The target is a glutaredoxin family protein from Virgibacillus.

Target sequence: MNERNVIVYVSDDCSQCDKLLAHLNTLNVNFQTKNVSENHEYMEQLQEKGVFGTPVTFVDDQMVLGLQKNKINRILSAGNQGSTFFSSEYGSY

Starting nanobody (VHH) binder, numbered sequentially: EVQLVESGGGLVQAGESLRLSCAASGSISNIQIMGWYRQPPGKQREGVAAIDDDDFTMYAESVKGRFAISKANAKNTVYLQMNSLRPEDTAVYYCKVVTRTSSYWGQGTQVTVSS

Co-folded model of the target and the binder:
């Protein structure tokens, strides 16, 4: 289980958000959600970071726009494996 | 010090195209997102387009299919190709760069689309 700080901004009626949360659950990653439809302050936080849509995932201070499953996996794997190498299966041919 | 310099704005007629550029200078590293925002007259600033470090793009619904964002990593430069311009696209356009630790805004470039 990763000990990274994972925060996901979501909105109501967002199918991409649902798919993203399902993906994080398959990874067995602890995360917090911030629903911009329920709290306007969360939308302001996104706008301050230059983002204008959901879902958005933060892994510590690294930002992932939209439903980018492979990018999330890569960022989480880098934290688990240090900074030197990623798994070769990620970019296999 | 990081500085962002926009260029390419101007006055055009509806239906025409413009290409904006924004170059980031100074010591900048770990760019996560480069993007474009606009502020129409009398309105709040709104997001237009963004591109991340894996070339994933995001567009406002009002510009999808008409605008295209791209970047040149070697030059730390982001571009916005604006096609099929409408009077509603009239605004000051701002570049934004987001790094792991900070964000930066450009000073803006005026785009005016006449009917």
């Amino acid at each position: 289980m990763n000990e990274r700080n994972v925060i996901v901004y979501v909105s109501d009626d967002c199918s991409q958000c649902d798919k993203l949360l399902a993906h994080l659950n398959t990874l067995n990653v602890n995360f917090q959600t911030k629903n911009v439809s329920e709290n306007h302050e969360y939308m302001e936080q996104l706008q301050e970071k230059g983002v204008f849509g959901t879902p958005v995932t933060f892994v510590d201070d690294q930002m992932v726009l939209g439903l980018q499953k492979n990018k999330i996996n890569r960022i989480l794997s880098a934290g688990n494996q240090g900074s030197t190498f990623f798994s070769s299966e990620y970019g296999s041919y | 010090e990081v500085q962002l310099v926009e260029s390419g704005g101007g006055l055009v007629q509806a239906g025409e195209s413009l290409r904006l550029s924004c170059a980031a200078s100074g010591s900048i590293s770990n760019i996560q997102i480069m993007g474009w925002y606009r502020q129409p007259p009398g309105k709040q600033r709104e997001g237009v387009a963004a591109i991340d470090d894996d070339d994933f793009t995001m567009y406002a619904e009002s510009v999808k299919g008409r605008f295209a964002i791209s970047k040149a990593n070697a030059k730390n430069t982001v571009y916005l190709q604006m096609n099929s311009l409408r009077p509603e696209d009239t605004a000051v356009y701002y570049c934004k760069v987001v790094t792991r630790t900070s964000s930066y805004w450009g000073q803006g470039t005026q785009v005016t689309v006449s009917s």

All structures and effects on binding were computed, not measured by experiment.

## Variant 1: A50K

The binder's A50, in CDR2, rested against target F52. Variant A50K was predicted to be strongly affinity-lowering. No reliable pose emerged, perhaps because a charged lysine was hard to accommodate beside that aromatic ring.

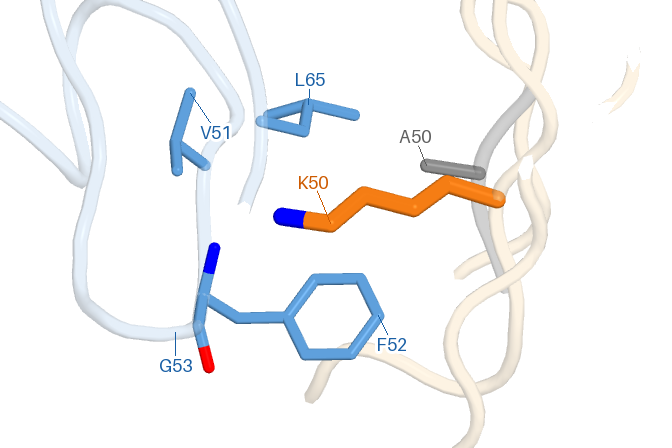
A50K with target V51, F52 and L65, showing the old side chain in gray, the new one in orange and target residues in blue. Only one of the repeated predictions is pictured each time, with dashes for its possible hydrogen bonds; the text counts only contacts that most of the models share.

## Variant 2: D54K/K96S

Binder D54 (CDR2) formed salt bridges with target K71 and R74, while binder K96 (CDR3) hydrogen-bonded to the backbone of target E48 and touched G50. Given D54K/K96S, the binder was expected to bind much worse. The complex could not be modelled with confidence. Charge repulsion at 54 and the lost backbone bond at 96 were both plausible causes.

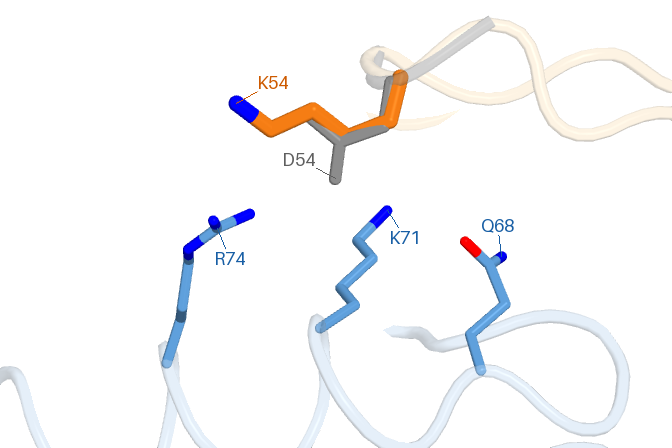
D54K with target Q68, K71 and R74.

## Variant 3: Y59F

Binder Y59 (CDR2) only grazed target F52. In predicted binding, Y59F was on par with the running best and was not kept. Phenylalanine made the same marginal contact, so the hydroxyl seemed dispensable. Binder Q32 also stopped packing against target Q62, at no apparent cost.

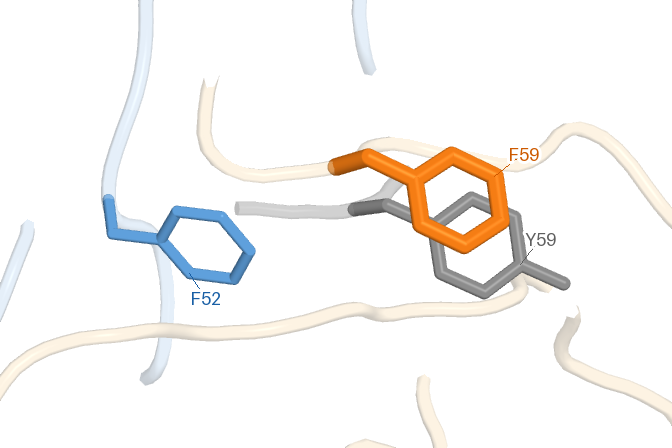
Y59F with target F52.

## Variant 4: A50M/M58S

Binder A50 and M58, both in CDR2, lay against target F52. The computed call for A50M/M58S was that binding went up, and it became the running best. M50 reached target V51 and L65 as well as F52, whereas S58 hardly met F52. A flexible, nonpolar methionine probably filled space that alanine had left empty, although neither edit was tried alone.

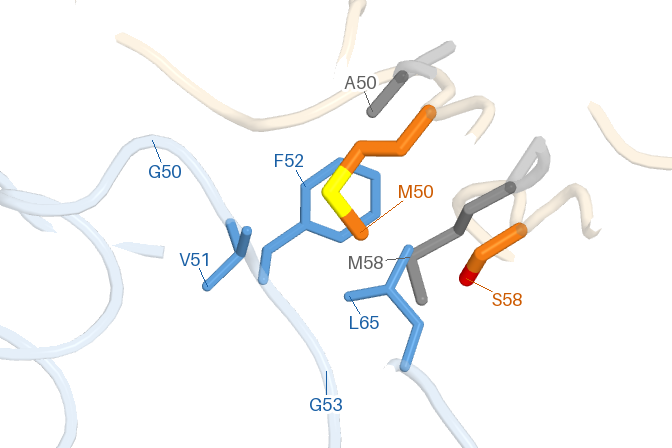
A50M/M58S with target V51, F52, G53 and L65.

## Variant 5: I33W

Binder I33 (CDR1) sat against target M63 and L65. Variant I33W was modelled as sharply affinity-lowering. Tryptophan kept only the M63 contact, and neighbouring binder Q32 lost its hydrogen bonds to the target's D61 and M63 backbone, along with its packing on Q62. The indole was probably too large to fit without displacing CDR1.

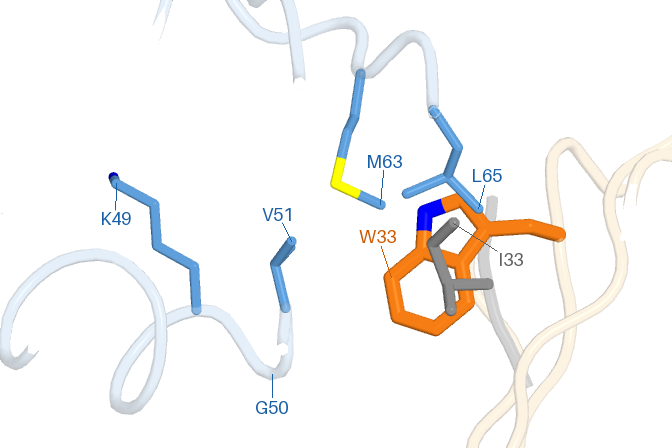
I33W with target V51, M63 and L65.

## Variant 6: F56L/S103T

Binder F56 (CDR2) covered target L65, G66 and Q68, and binder S103 (CDR3) brushed target E48. With F56L/S103T, the binder was predicted to bind far less well. It had no dependable pose. Since position 103 was peripheral, the likelier cause was the loss of a flat ring that could lie over target G66.

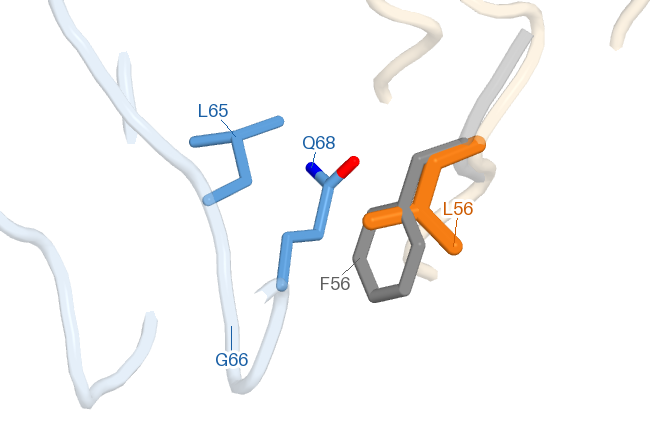
F56L laid onto the earlier design's pose, with target L65, G66 and Q68.

## Variant 7: D54G/F56Q

Binder D54 paired with target K71 and R74, and binder F56 lay over target L65, G66 and Q68. For predicted binding, D54G/F56Q was far inferior to the running best. The model found no convincing placement. The pair removed both salt bridging and aromatic packing from CDR2, and either loss could have been responsible.

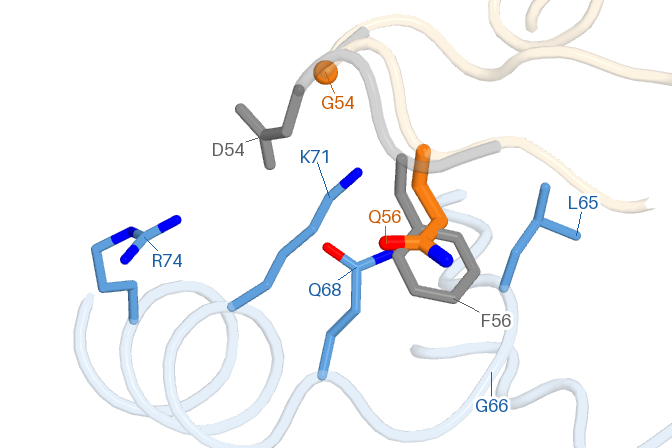
D54G/F56Q with target L65, G66, Q68, K71 and R74.

## Variant 8: D54W/S58M

Binder D54 was salt-bridged to target K71 and R74, while binder S58 scarcely reached target F52. The call for D54W/S58M was a rise in predicted binding, making it the running best, with M50 retained. W54 packed against target N70, K71 and R74 on a helix, and the restored M58 met target G53 and L65. An indole can lie along lysine and arginine side chains, which may have replaced the salt bridges, but the gain could equally have come from M58.

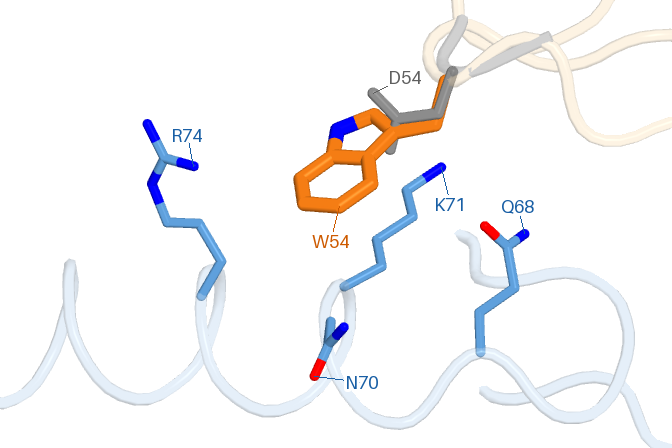
D54W with target N70, K71 and R74.

## Variant 9: I33F

Binder I33 contacted target M63 and L65. Variant I33F was computed to be affinity-enhancing and joined M50 and W54 in the running best. Phenylalanine kept those contacts and extended to target G50 and V51. This apparently outweighed the loss of binder Y37's hydrogen bond to the target V51 backbone, and of packing by binder K96 and V98 on target G50. The ring seemed to fill a hydrophobic site that tryptophan had overfilled.

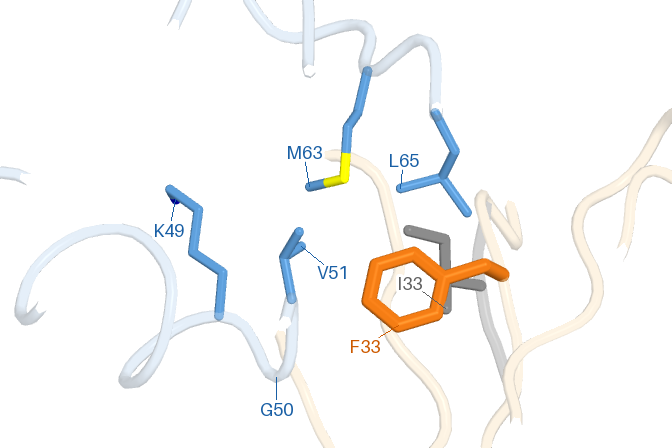
I33F with target G50, V51, M63 and L65.

## Variant 10: F33H/V98R

Binder F33 spanned target G50, V51, M63 and L65, and binder V98 (CDR3) lightly touched target K49 and M63. Given F33H/V98R, the binder was expected to bind much more weakly. Each new side chain packed only against target M63, and binder Q32 lost its bonds to the target backbone. Histidine may have been too polar for the site, or arginine may have crowded CDR1.

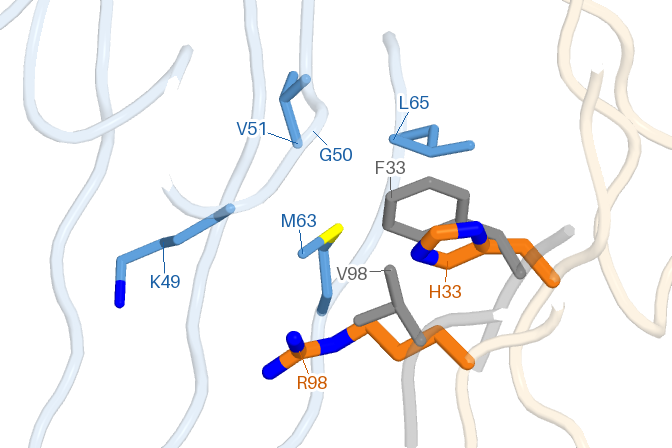
F33H/V98R with target K49, G50, V51, M63 and L65.

## Variant 11: D52Y/Y59Q

Binder D52 (CDR2) hydrogen-bonded to target Q68 and formed a salt bridge with K71, while binder Y59 skimmed target F52. In modelled binding, D52Y/Y59Q fell far below the running best. No trustworthy pose was obtained. The likelier cause was tyrosine at 52, which put a bulky neutral ring in place of a compact charged group.

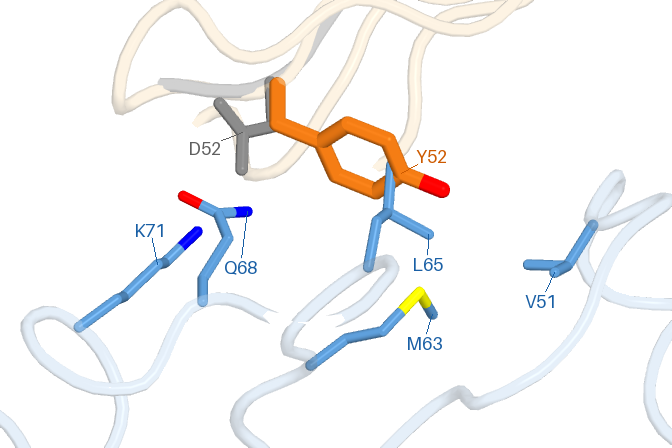
D52Y laid onto the earlier design's pose, with target L65, Q68 and K71.

## Variant 12: R100L

Binder R100 (CDR3) packed against target D61 and Q62 and was salt-bridged to D61. The computed call for R100L was that binding stayed about flat, so R100 remained. Leucine preserved the packing without the charge. The salt bridge evidently added little, as is common for ion pairs open to water.

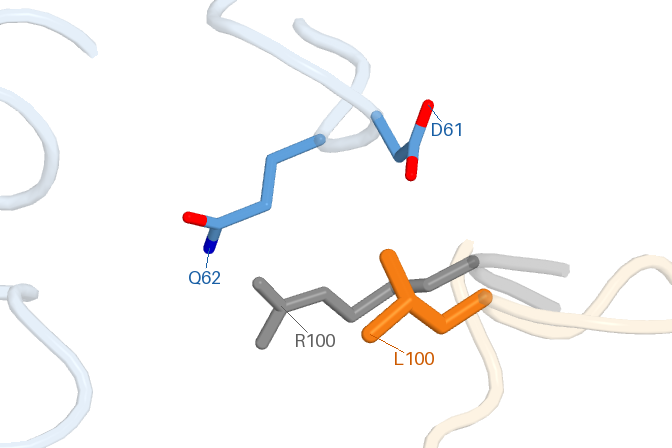
R100L with target D61 and Q62.

## Variant 13: D52E/Y59L

Binder D52 engaged target Q68 and K71, and binder Y59 had only a faint contact with target F52. Variant D52E/Y59L was predicted to be strongly affinity-lowering. E52 kept the hydrogen bond and salt bridge and added packing on target L65, but the pose shifted. Binder I31 met target F85 and F86, and binder M34 met F85. Meanwhile binder Q32 lost its packing on target Q62 and its bond to the M63 backbone, and binder R100 stopped packing on target D61. The longer glutamate may have kept its partners only by moving the binder, though Y59L could have contributed.

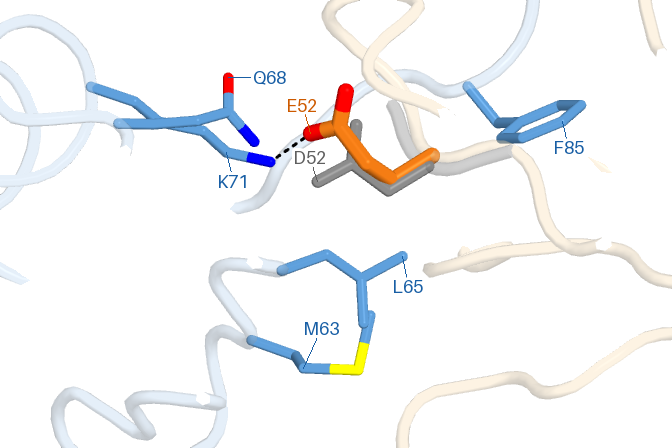
D52E with the old binder laid onto the new pose, beside target L65, Q68, K71 and F85.

## Variant 14: D52G

Binder D52 held target Q68 by a hydrogen bond and K71 by a salt bridge. With D52G alone, the binder was expected to bind far worse. Its position on the target became uncertain. This single edit suggested that the aspartate was an anchor, although glycine could also have loosened CDR2.

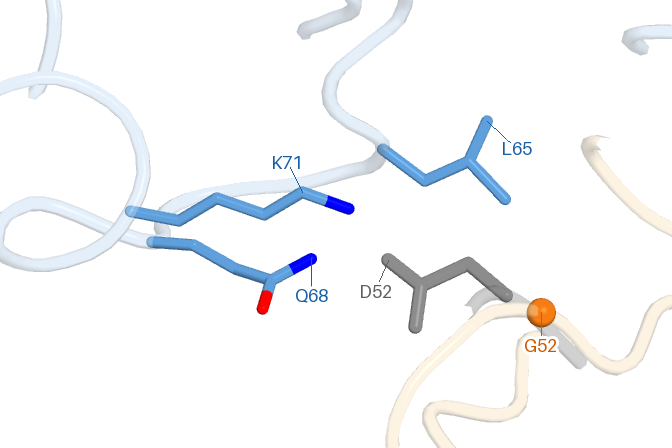
D52G with target L65, Q68 and K71.

## Variant 15: M50Y/D52E

Binder M50 nestled against target V51, F52 and L65, and binder D52 bonded to target Q68 and K71. In predicted binding, M50Y/D52E was much inferior to the running best. It gave no credible pose. A rigid tyrosine may not have fitted where methionine could bend, but D52E was already suspect, so the effect of M50Y remained unclear.

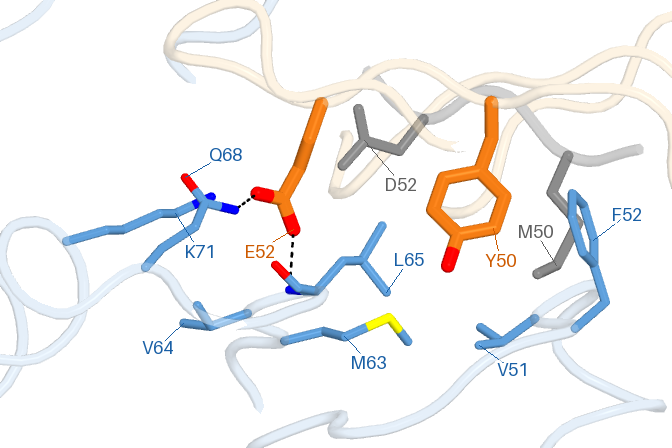
M50Y/D52E with target V51, F52, L65, Q68 and K71.

## Variant 16: W54Y/V98W

Binder W54 lay along target N70, K71 and R74, while binder V98 just reached target K49 and M63. The call for W54Y/V98W was a steep drop in predicted binding. Y54 lost target N70 but still packed on K71 and R74 and hydrogen-bonded to R74. W98 only grazed target K49, and binder Q32 lost its backbone bonds and its Q62 packing. Those bonds had also vanished in the variant carrying V98R, hinting that bulk at 98 disturbed CDR1.

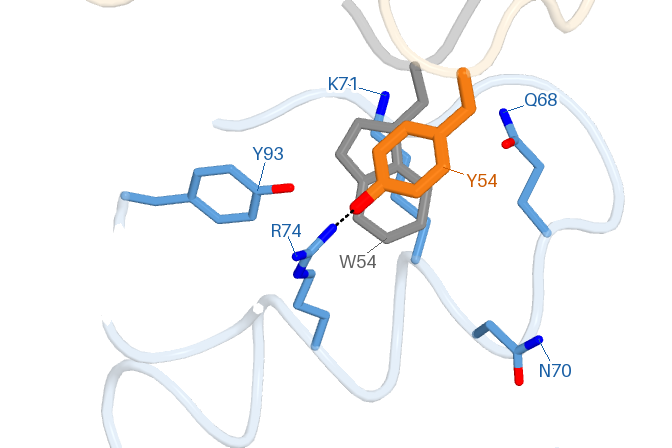
W54Y with target N70, K71 and R74.

## Variant 17: Q32L/F56Y

Binder Q32 (CDR1) hydrogen-bonded to the backbone of target D61 and M63 and packed on Q62 and M63. Binder F56 covered target L65, G66 and Q68. Variant Q32L/F56Y was modelled as affinity-lowering. Y56 kept the ring's contacts, but L32 touched only target M63, and binder F33 lost target L65. Leucine's inability to form side-chain hydrogen bonds was the likelier cause.

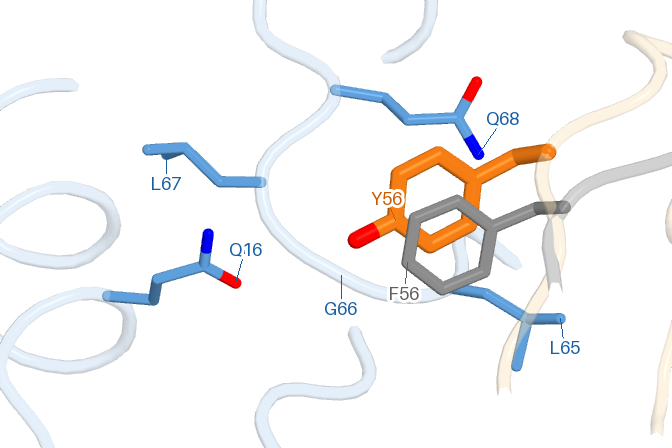
F56Y with target L65, G66 and Q68.

## Variant 18: W54D/D55G

Binder W54 rested on target N70, K71 and R74, and binder D55 (CDR2) had no stable contact. Given W54D/D55G, the binder was expected to bind about as well as before, and the running best stood. D54 regained its salt bridges with target K71 and R74, while G55 stayed out of contact. Either an acid or an indole thus seemed to suit 54. M58 may therefore have supplied the earlier D54W/S58M gain, unless D55G masked a loss here.

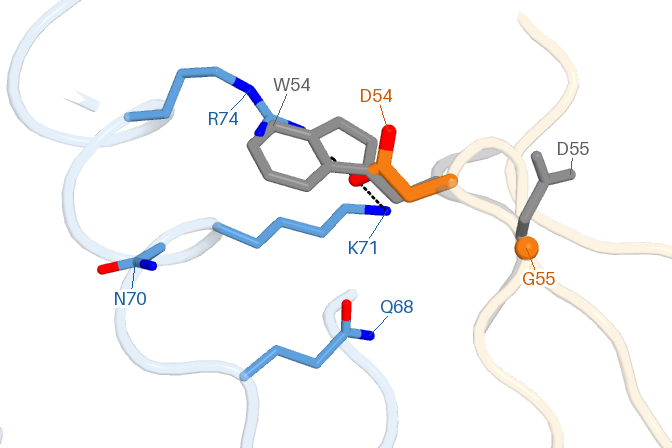
W54D/D55G with target N70, K71 and R74.

## Variant 19: Y59S

Binder Y59 sat at the fringe of target F52. In computed binding, Y59S was level with the running best and was not adopted. Serine made a similarly faint contact. The ring appeared unnecessary, which pointed to position 52 as the main problem in D52Y/Y59Q and D52E/Y59L.

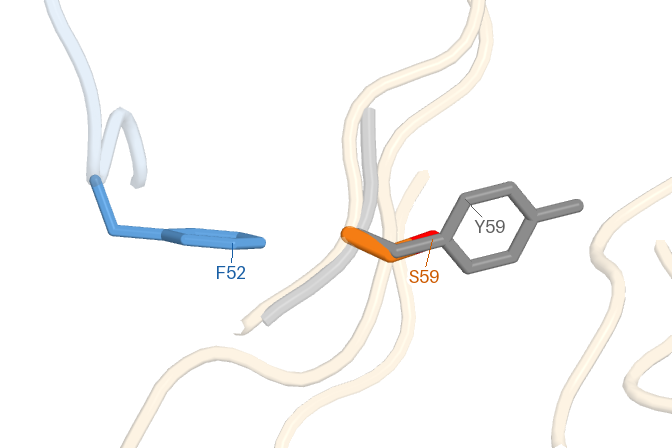
Y59S with target F52.

## The overall best design

The best design carried I33F/A50M/D54W, with position 58 back at its original methionine. It had a confidently modelled interface and was predicted to bind far better than the starting nanobody.

Final sequence: EVQLVESGGGLVQAGESLRLSCAASGSISNIQFMGWYRQPPGKQREGVAMIDDWDFTMYAESVKGRFAISKANAKNTVYLQMNSLRPEDTAVYYCKVVTRTSSYWGQGTQVTVSS

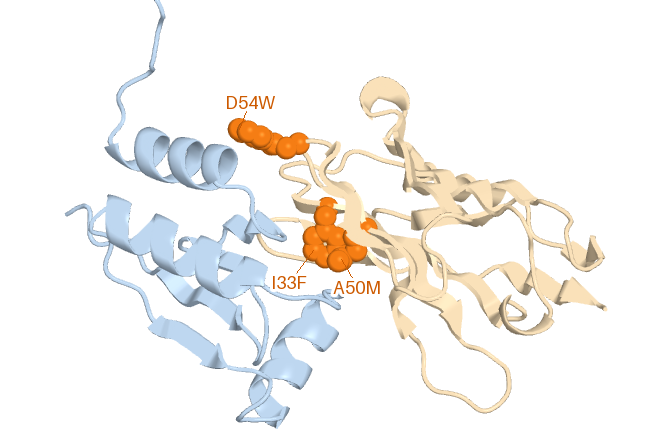
The whole final complex, with the target in pale blue, the binder in pale orange and side chains that differ from the start as orange spheres.

## What the target wants

The predictions favored well-fitted nonpolar side chains over target V51, F52, M63 and L65. Phenylalanine at binder 33 had the clearest support, and methionines at 50 and 58 each appeared in an improved pair. A flat aromatic ring at binder 56 seemed to suit target L65, G66 and Q68.

Around this core, the models favored aspartate at binder 52 for target Q68 and K71, and glutamine at 32 for the target's D61 and M63 backbone. Binder Y37 and K96 bonded to the backbone of target G50 and E48 respectively, and binder D53 paired with target K71, though none was tested alone. Binder 54 accepted tryptophan or aspartate against the basic helix, 59 tolerated phenylalanine or serine, and 100 did not need its charge.

The predictions argued most directly against lysine at binder 50, tryptophan at 33 and glycine at 52. Paired edits also cautioned against other replacements of binder D52, leucine at 32, histidine at 33, tyrosine at 50, lysine at 54, nonaromatic residues at 56 and bulk at 98.